Client: The target is the bacterial ribonuclease VapC.

Its sequence is: MASFFVDTNVFLRFLTNDDPAKAKRAETLFRDALRGKVKLATSLLVIAEIVWTLESFYKLEKSDIAAKVEKILNTPNLFCPETPLLFMALDLYVHANIDFVDAYNAFHMKEQGLTEILTYDRKHFARIPWVQIGEL

The starting nanobody is: EVKLVESGGGLVQPGGSLRLSCAASGSVSGLLMMGWYRQTPGKQRDLVADIYHNIYMIYGDSVKGRFTISRDNTKNTVYLQMNSLKPEDTAVYYCYGFNYNLEVYWGQGTQVTVSS

Predicted complex (target, then binder):
């Protein structure tokens, strides 16, 4: 079981190094996880917030964002639910230019056997081949 | 343009096994996902299995633990190993795939019949 939950801002300090002292402390934490000294957990909501913040505030390119988030998800002893869906969503985000949360939701509904989505965001979901837009 | 060709369908007894193949040709370097859907008469196509980048697989609930999807990128071919077959697995099995532009390609279908 995990010993600690890691919040969005700890990841952001590490990924951006915009506060070197906090970034160094975060780096030590993730190195300890790599070495098996601690077990860490986070959530898909934290991952989504990281993607949004790196894109909207830090203005990084989608490929750079995906690489940074994949590094987090591949960290030994750092656990996040639904990691396979998150990887697939990141790939669609980069290669098909689909918003990250939309890509995740499209894969999530596919795993649930759901084909129809109720949404006002018709443009983005209309591009996803296994998704049908339902009537509101 | 991508062309998908299925093979390996046929008649099998309950509890038996069958292996489907789907060979992709044409502009195959752009394929993101390949997989299998199946259809019984009068019903919509149901997900059987998807494989993404040779690493991530999604299975339909009714086939989990019995079917295995795999992909050989050197041959641009996906395989569906179907074990412990049941009469309810009887259907036309369609290979499908989609590319970076989210264009979907379908094979012609191959009949699988599990006699009881």
């Amino acid at each position: 079981m995990a010993s600690f939950f890691v919040d969005t801002n700890v990841f952001l300090r590490f990924l951006t190094n915009d506060d070197p002292a906090k970034a160094k402390r975060a780096e030590t934490l993730f190195r300890d996880a790599l070495r098996g000294k601690v077990k860490l957990a986070t959530s898909l909501l934290v991952i989504a917030e990281i993607v949004w913040t790196l894109e909207s505030f830090y203005k990084l390119e989608k490929s750079d964002i995906a690489a940074k988030v994949e590094k987090i998800l591949n960290t030994p002893n750092l656990f996040c639910p639904e990691t396979p869906l998150l990887f697939m969503a990141l790939d669609l985000y980069v290669h098909a230019n689909i918003d990250f949360v939309d890509a995740y939701n499209a894969f999530h509904m596919k795993e649930q056997g759901l084909t129809e989505i109720l949404t006002y965001d018709r443009k983005h979901f209309a591009r996803i081949p296994w998704v049908q837009i339902g009537e509101l | 343009e991508v062309k998908l060709v299925e093979s390996g369908g046929g008649l099998v007894q309950p509890g038996g096994s069958l292996r489907l193949s789907c060979a992709a040709s044409g502009s195959v370097s752009g394929l993101l996902m390949m997989g299998w859907y199946r259809q019984t008469p009068g019903k919509q196509r149901d997900l059987v299995a998807d494989i993404y980048h040779n690493i991530y697989m999604i299975y339909g609930d009714s086939v989990k633990g019995r079917f295995t999807i795999s992909r050989d990128n050197t041959k641009n071919t996906v395989y569906l190993q179907m074990n412990s077959l049941k009469p309810e697995d009887t259907a036309v099995y369609y290979c499908y795939g989609f590319n970076y532009n989210l264009e979907v390609y379908w094979g012609q279908g191959t009949q699988v019949t599990v006699s009881s």

Consultant: Every structure and binding effect discussed here is a computed prediction, and nothing has been measured.

Client: Numbering sequentially along each chain, what does Ile58Arg do in the binder's CDR2?

Consultant: Predicted affinity falls, so the starting design remains the incumbent. Ile58 rests against the target's Glu111, and arginine might seem a natural partner for that acid, but the variant has no reliably modelled binding position. The target's Lys110 is next door, so charge repulsion is one possible cause.

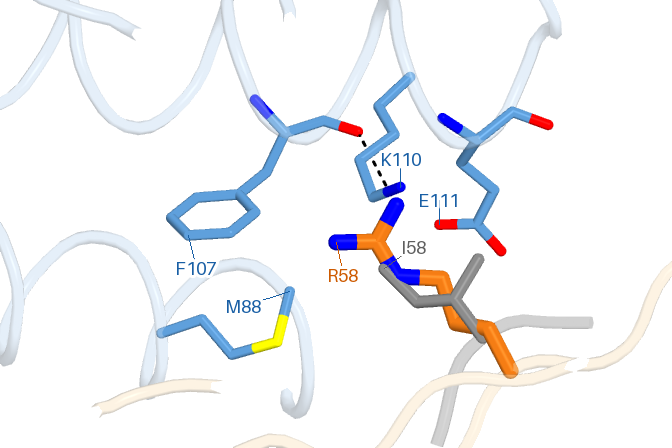
Ile58Arg, with the old side chain in gray, the new one in orange, and target residues Met88, Phe107, Lys110 and Glu111 in blue. Here and below, any dashes link polar atoms that lie close in one sampled model; the text goes by what most predictions agree on, which may be fewer bonds.

Client: What about Tyr96Trp, at the base of CDR3?

Consultant: It ranks higher and becomes the incumbent. The tyrosine only grazes the target's Lys110, whereas tryptophan lies against the target's Pro129. Proline rings pair well with aromatic faces, and the larger indole probably reaches a surface that tyrosine cannot.

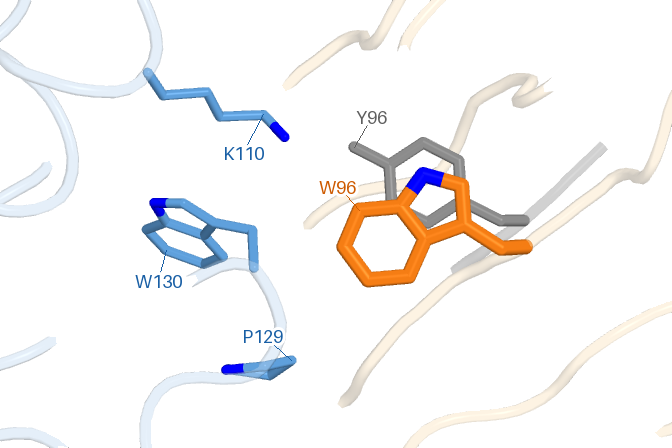
Tyr96Trp beside the target's Lys110, Pro129 and Trp130.

Client: With Trp96 in place, how does Ile58Phe fare?

Consultant: Predicted affinity rises sharply, and Phe58 is carried forward. In the incumbent, isoleucine touches the target's Lys110 and Glu111. Phenylalanine keeps both and adds Met88 and Phe107, which suggests that the ring fills out a hydrophobic patch bordered by the stems of two charged side chains. Elsewhere, the binder's Tyr56 gains contact with target Glu111. The design improves even though binder Met33 leaves target Phe107 and framework Tyr37 loses its hydrogen bond to target Lys110.

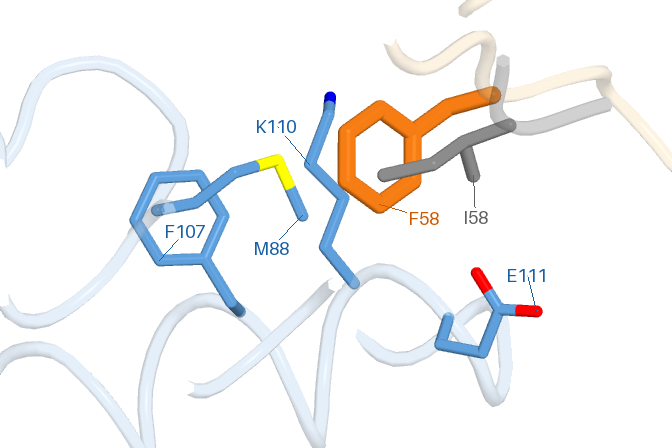
Ile58Phe among target residues Met88, Phe107, Lys110 and Glu111.

Client: What happens with Leu32Arg in CDR1?

Consultant: The ranking is essentially unchanged, and the incumbent stays. Leucine just brushes the target's Asp91 and Leu92. Arginine forms a salt bridge with Asp91, but the binder's His53 loses its hydrogen bond to that same acid. One polar interaction seems to replace another, with no net gain.

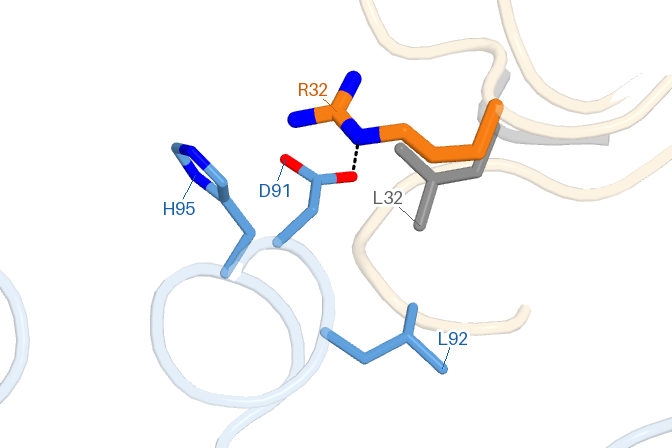
Leu32Arg near the target's Asp91, Leu92 and His95.

Client: And Tyr56Ser in CDR2?

Consultant: That is a much poorer predicted binder. Tyr56 spreads over the target's Pro84, Leu85, Met88 and Glu111, and hydrogen-bonds to Glu111. With serine, the complex cannot be placed with confidence. Serine retains a hydroxyl, but is probably too short to cover those helical residues or reach the acid.

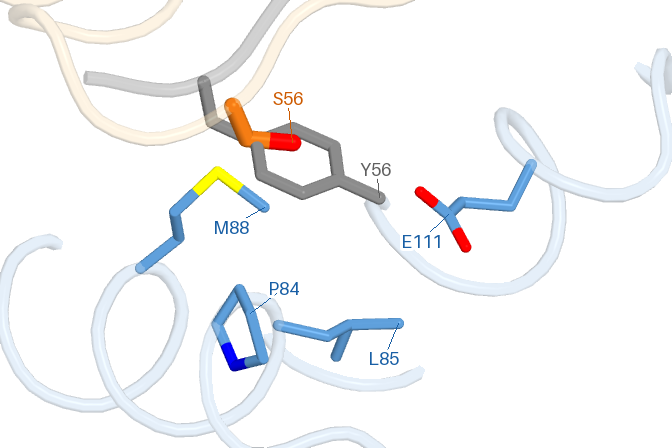
Tyr56Ser with target residues Pro84, Leu85, Met88 and Glu111.

Client: How does Tyr56Ile compare with the incumbent?

Consultant: It ranks far lower, and its binding arrangement is also uncertain. Isoleucine is hydrophobic, but its branched side chain has neither tyrosine's flat face nor a group that can bond to the target's Glu111. Greasiness alone appears insufficient here.

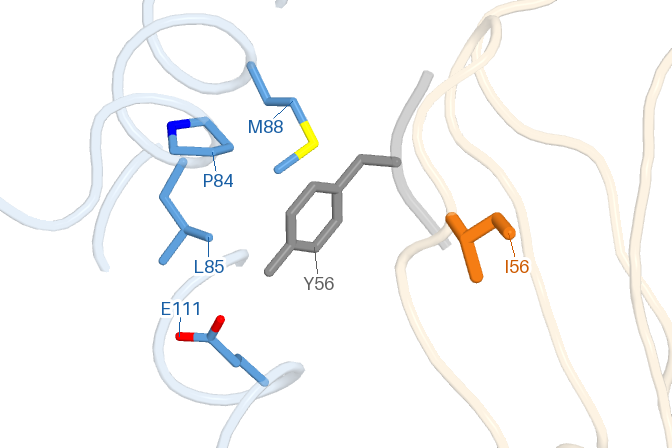
Tyr56Ile beside the target's Pro84, Leu85, Met88 and Glu111.

Client: What is the effect of Tyr52Gln, in the same loop?

Consultant: The predicted effect is strongly negative. Tyr52 sits against the target's Met88, Asp91 and Phe107 and hydrogen-bonds to Asp91. The glutamine variant gives no dependable structure to inspect. Its amide could bond to an acid in principle, so the missing ring, with its packing and rigid reach, is a plausible cause.

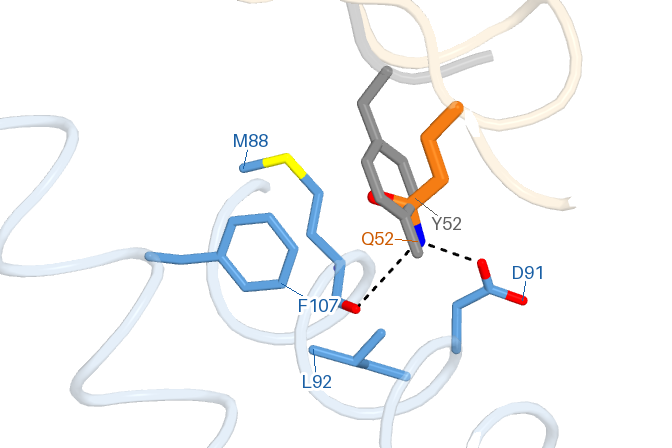
Tyr52Gln with the target's Met88, Asp91, Leu92 and Phe107.

Client: What does the Phe58His trial show?

Consultant: Predicted affinity is far lower. Of phenylalanine's target partners, Met88, Phe107, Lys110 and Glu111, histidine keeps only Lys110, adding a hydrogen bond to its backbone. The smaller, more polar ring apparently gives up hydrophobic packing that the new bond cannot repay.

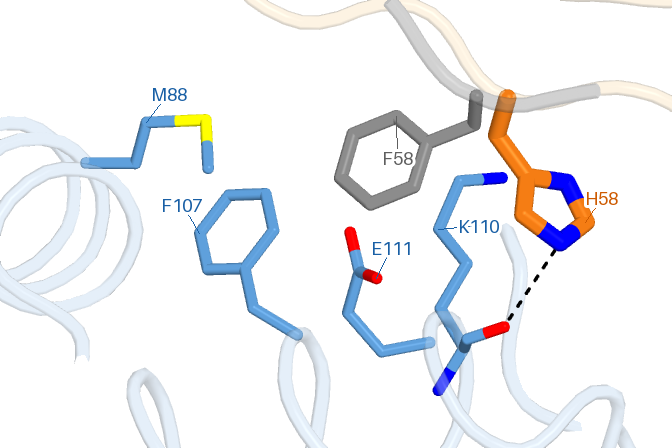
Phe58His among the target's Met88, Phe107, Lys110 and Glu111.

Client: How about Asn99Thr in CDR3?

Consultant: It ranks lower. Neither side chain holds a steady contact with the target, so direct contacts do not explain the result. Elsewhere, binder Tyr52 leaves target Phe107, binder His53 loses its bond to target Asp91, and binder Leu102 leaves target Pro129, although binder Met33 gains target Trp130. A change in loop shape may be spreading across the interface.

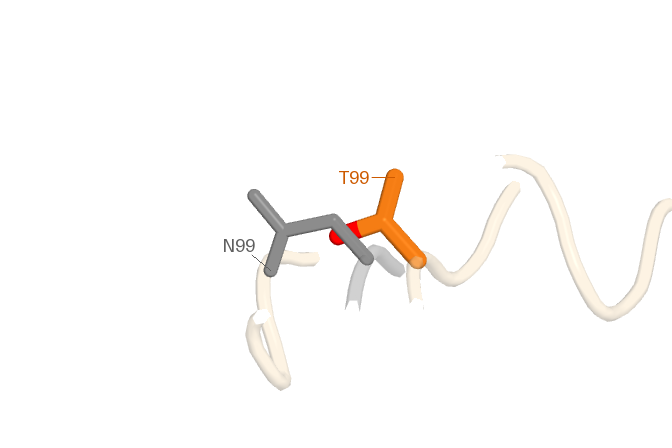
Asn99Thr, with no target residue close enough to be drawn.

Client: What comes of Tyr56Phe?

Consultant: Predicted affinity falls. Phenylalanine keeps the contacts with the target's Pro84, Leu85, Met88 and Glu111, but loses the hydrogen bond to Glu111. Because the substitution removes only the hydroxyl, it gives fairly direct evidence that this bond contributes in the model.

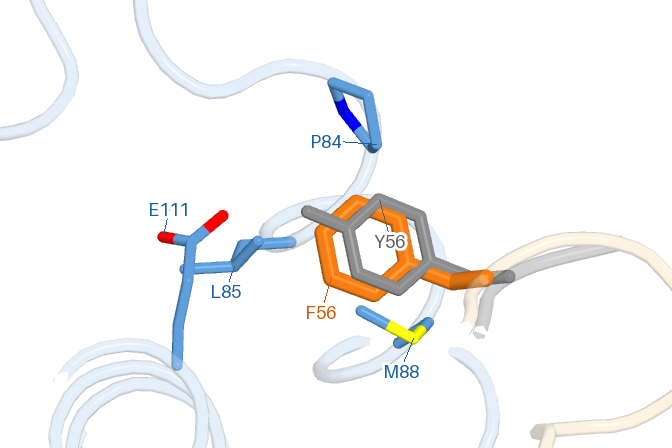
Tyr56Phe next to target residues Pro84, Leu85, Met88 and Glu111.

Client: And Leu102Glu in CDR3?

Consultant: The predicted effect is large and negative. Leucine nestles among the target's Ala96, Ile98, Arg127 and Pro129. Glutamate keeps Arg127 and picks up target Asn97, bonding to its backbone, but abandons the nonpolar partners and forms no salt bridge. The binder's Tyr56 also loses target Leu85 and Glu111, and new contacts from binder Leu32 and Met33 do not compensate. Despite its arginine, this patch seems to prefer a hydrophobic side chain.

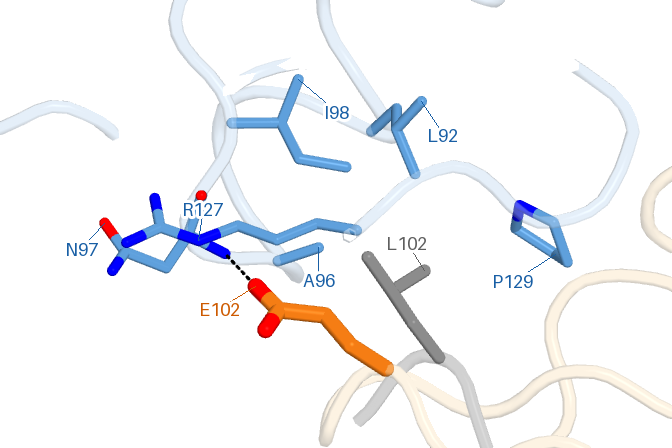
Leu102Glu with the target's Leu92, Ala96, Asn97, Ile98, Arg127 and Pro129.

Client: Where does Phe58Val rank?

Consultant: Far lower than the incumbent, and with no trustworthy placement on the target. Valine is nonpolar but smaller even than the original isoleucine. It probably cannot stretch from the target's Lys110 and Glu111 across to Met88 and Phe107 as the ring does.

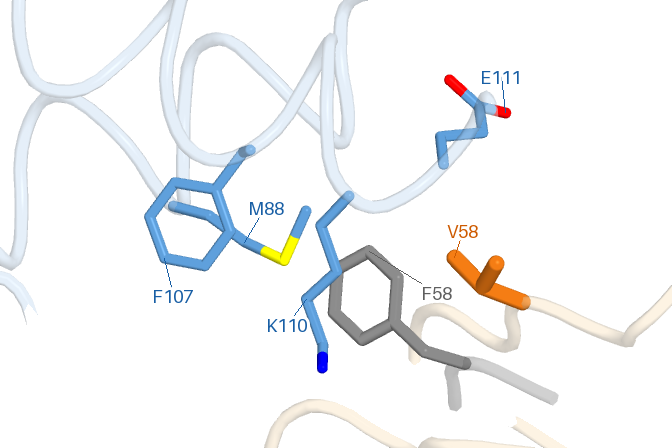
Phe58Val beside target residues Met88, Phe107, Lys110 and Glu111.

Client: What does Phe98Ala do in CDR3?

Consultant: Predicted affinity stays about level, so the incumbent keeps Phe98. The ring lies against the target's Pro129 and Trp130, while alanine scarcely reaches Pro129. The binder's Met33 gains contact with Trp130, which may offset the loss. A residue can sit in the interface and still be replaceable.

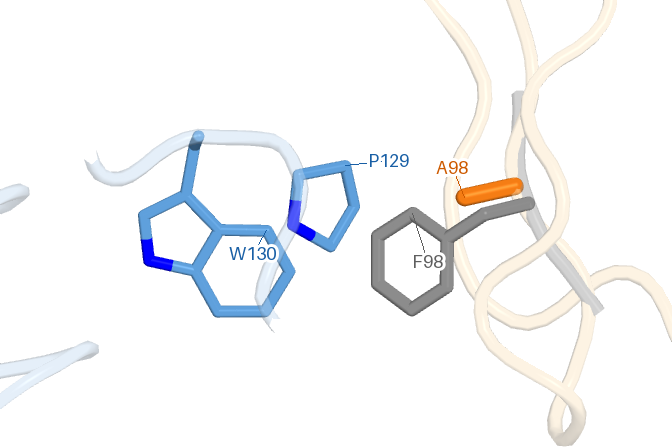
Phe98Ala near the target's Pro129 and Trp130.

Client: What is the prediction for Phe58Glu?

Consultant: A much poorer predicted binder, whose bound position is unresolved. The substitution removes the ring that meets the target's Met88 and Phe107 and brings a negative charge close to its Glu111. Either could outweigh any attraction to the target's Lys110.

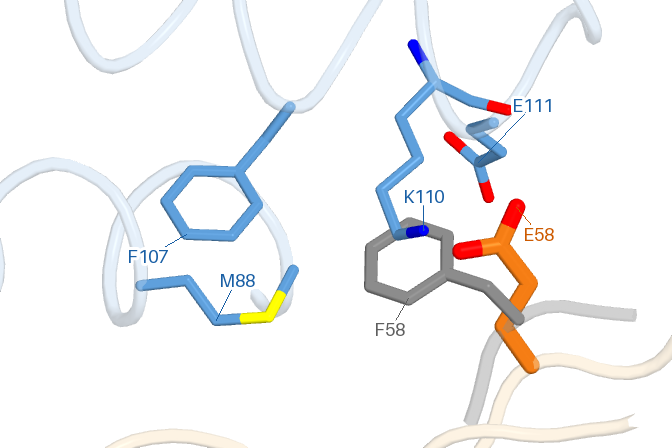
Phe58Glu with target residues Met88, Phe107, Lys110 and Glu111.

Client: How does Tyr52Arg turn out?

Consultant: Predicted affinity falls steeply. Arginine could in principle pair with the target's Asp91, but no convincing complex emerges. Taken with the glutamine result, this suggests that the position needs both a ring against target Met88 and Phe107 and a well-placed donor for the acid, though neither trial separates the two.

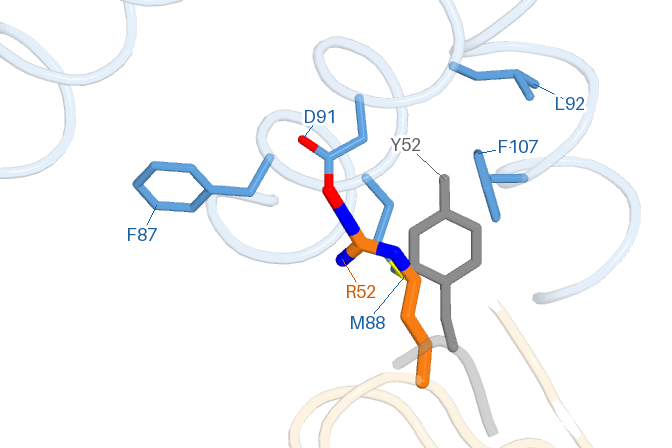
Tyr52Arg among the target's Phe87, Met88, Asp91, Leu92 and Phe107.

Client: And Tyr56Gln?

Consultant: It ranks about the same, and Tyr56 stays. Glutamine loses the target's Pro84 and Leu85, but still touches Met88 and hydrogen-bonds to Glu111. Meanwhile, binder Ile55 settles against target Pro84 and Met88, and binder Met33 meets target Trp130. The ring thus seems dispensable when the bond survives and a neighbor supplies packing. That fits the earlier trials, since serine is short and neither isoleucine nor phenylalanine has a side-chain donor.

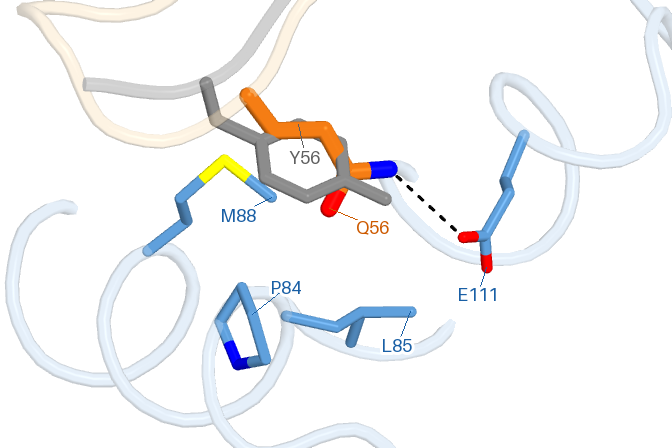
Tyr56Gln beside the target's Pro84, Leu85, Met88 and Glu111.

Client: What about Leu32Ser in CDR1?

Consultant: The predicted effect is positive, and this becomes the incumbent. Leucine has only glancing contact with the target's Asp91 and Leu92, and serine has no lasting contact at all. The gains are elsewhere: binder Tyr52 and Tyr100 both reach target Leu92, and binder Met33 reaches target Trp130. A small side chain may let its neighbors settle closer, which bulky arginine would not allow.

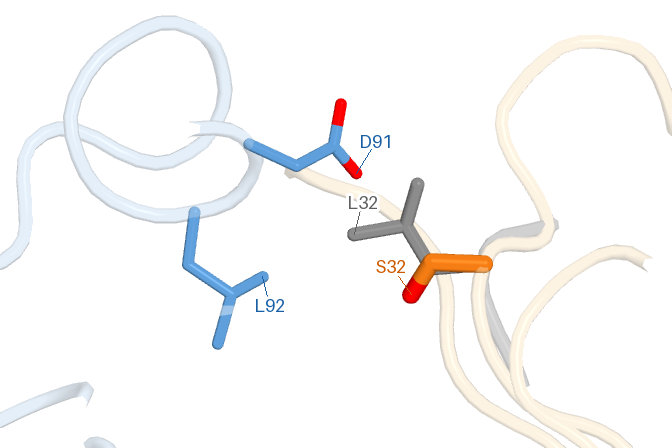
Leu32Ser near target residues Asp91 and Leu92.

Client: With Ser32 now present, what does Phe58Glu do?

Consultant: It ranks far lower on this background too, and is not kept. Phe58 still contacts the target's Met88, Phe107, Lys110 and Glu111, while the glutamate variant again cannot be positioned reliably. The CDR1 change does not appear to ease the need for a hydrophobic ring here.

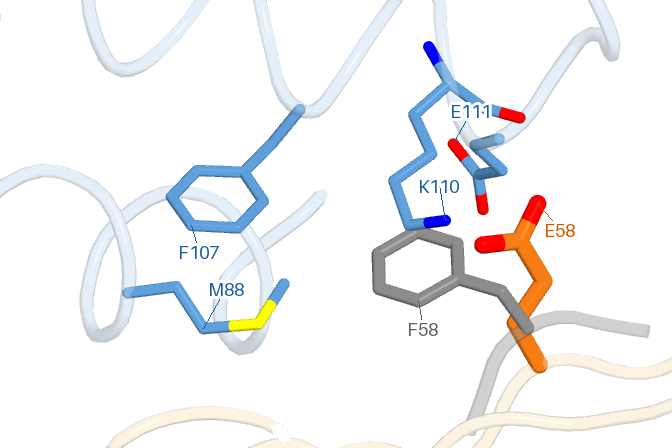
Phe58Glu alongside the target's Met88, Phe107, Lys110 and Glu111.

Client: Which design ranks highest overall?

Consultant: The one carrying Leu32Ser/Ile58Phe/Tyr96Trp. It is a far better predicted binder than the starting nanobody, and its interface is modelled with confidence.

Its sequence is: EVKLVESGGGLVQPGGSLRLSCAASGSVSGLSMMGWYRQTPGKQRDLVADIYHNIYMFYGDSVKGRFTISRDNTKNTVYLQMNSLKPEDTAVYYCWGFNYNLEVYWGQGTQVTVSS

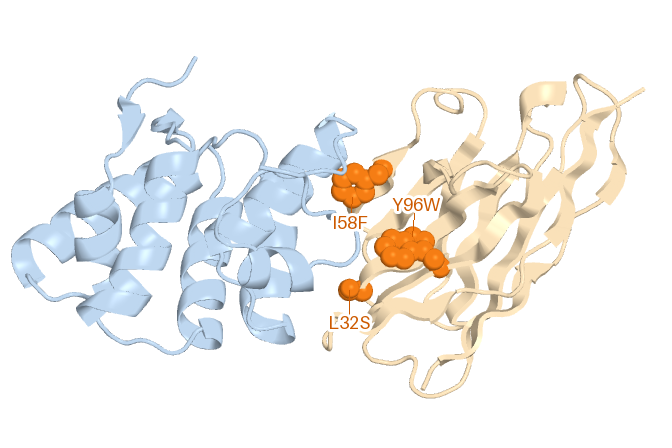
The whole final complex, with the target in pale blue, the binder in pale orange and the side chains that differ from the start as orange spheres.

Client: So what does this target want from a binder?

Consultant: The predictions favor an aromatic CDR2 gathered around the target's Met88. At binder position 58 they favor phenylalanine, which also reaches target Phe107. At 52 they favor tyrosine, which combines packing with a bond to target Asp91. At 56 they favor a donor long enough to reach target Glu111, either tyrosine or glutamine.

In CDR3, they favor tryptophan at 96 against target Pro129 and leucine at 102 against target Ala96, Ile98 and Pro129, while 98 tolerates alanine. In CDR1, a small serine is preferred at 32. The final model also has a salt bridge from binder Asp50 to target Lys110 and hydrogen bonds from binder His53 and Tyr100 to target Asp91, though no trial substitutes those residues.

The predictions disfavor small, polar or charged side chains at binder position 58, glutamine or arginine at 52, loss of the hydrogen bond at 56, threonine at 99 and glutamate at 102. No added charge improves the ranking, even beside an opposite charge on the target. Close nonpolar packing with well-placed neutral hydrogen-bond donors is the pattern they favor.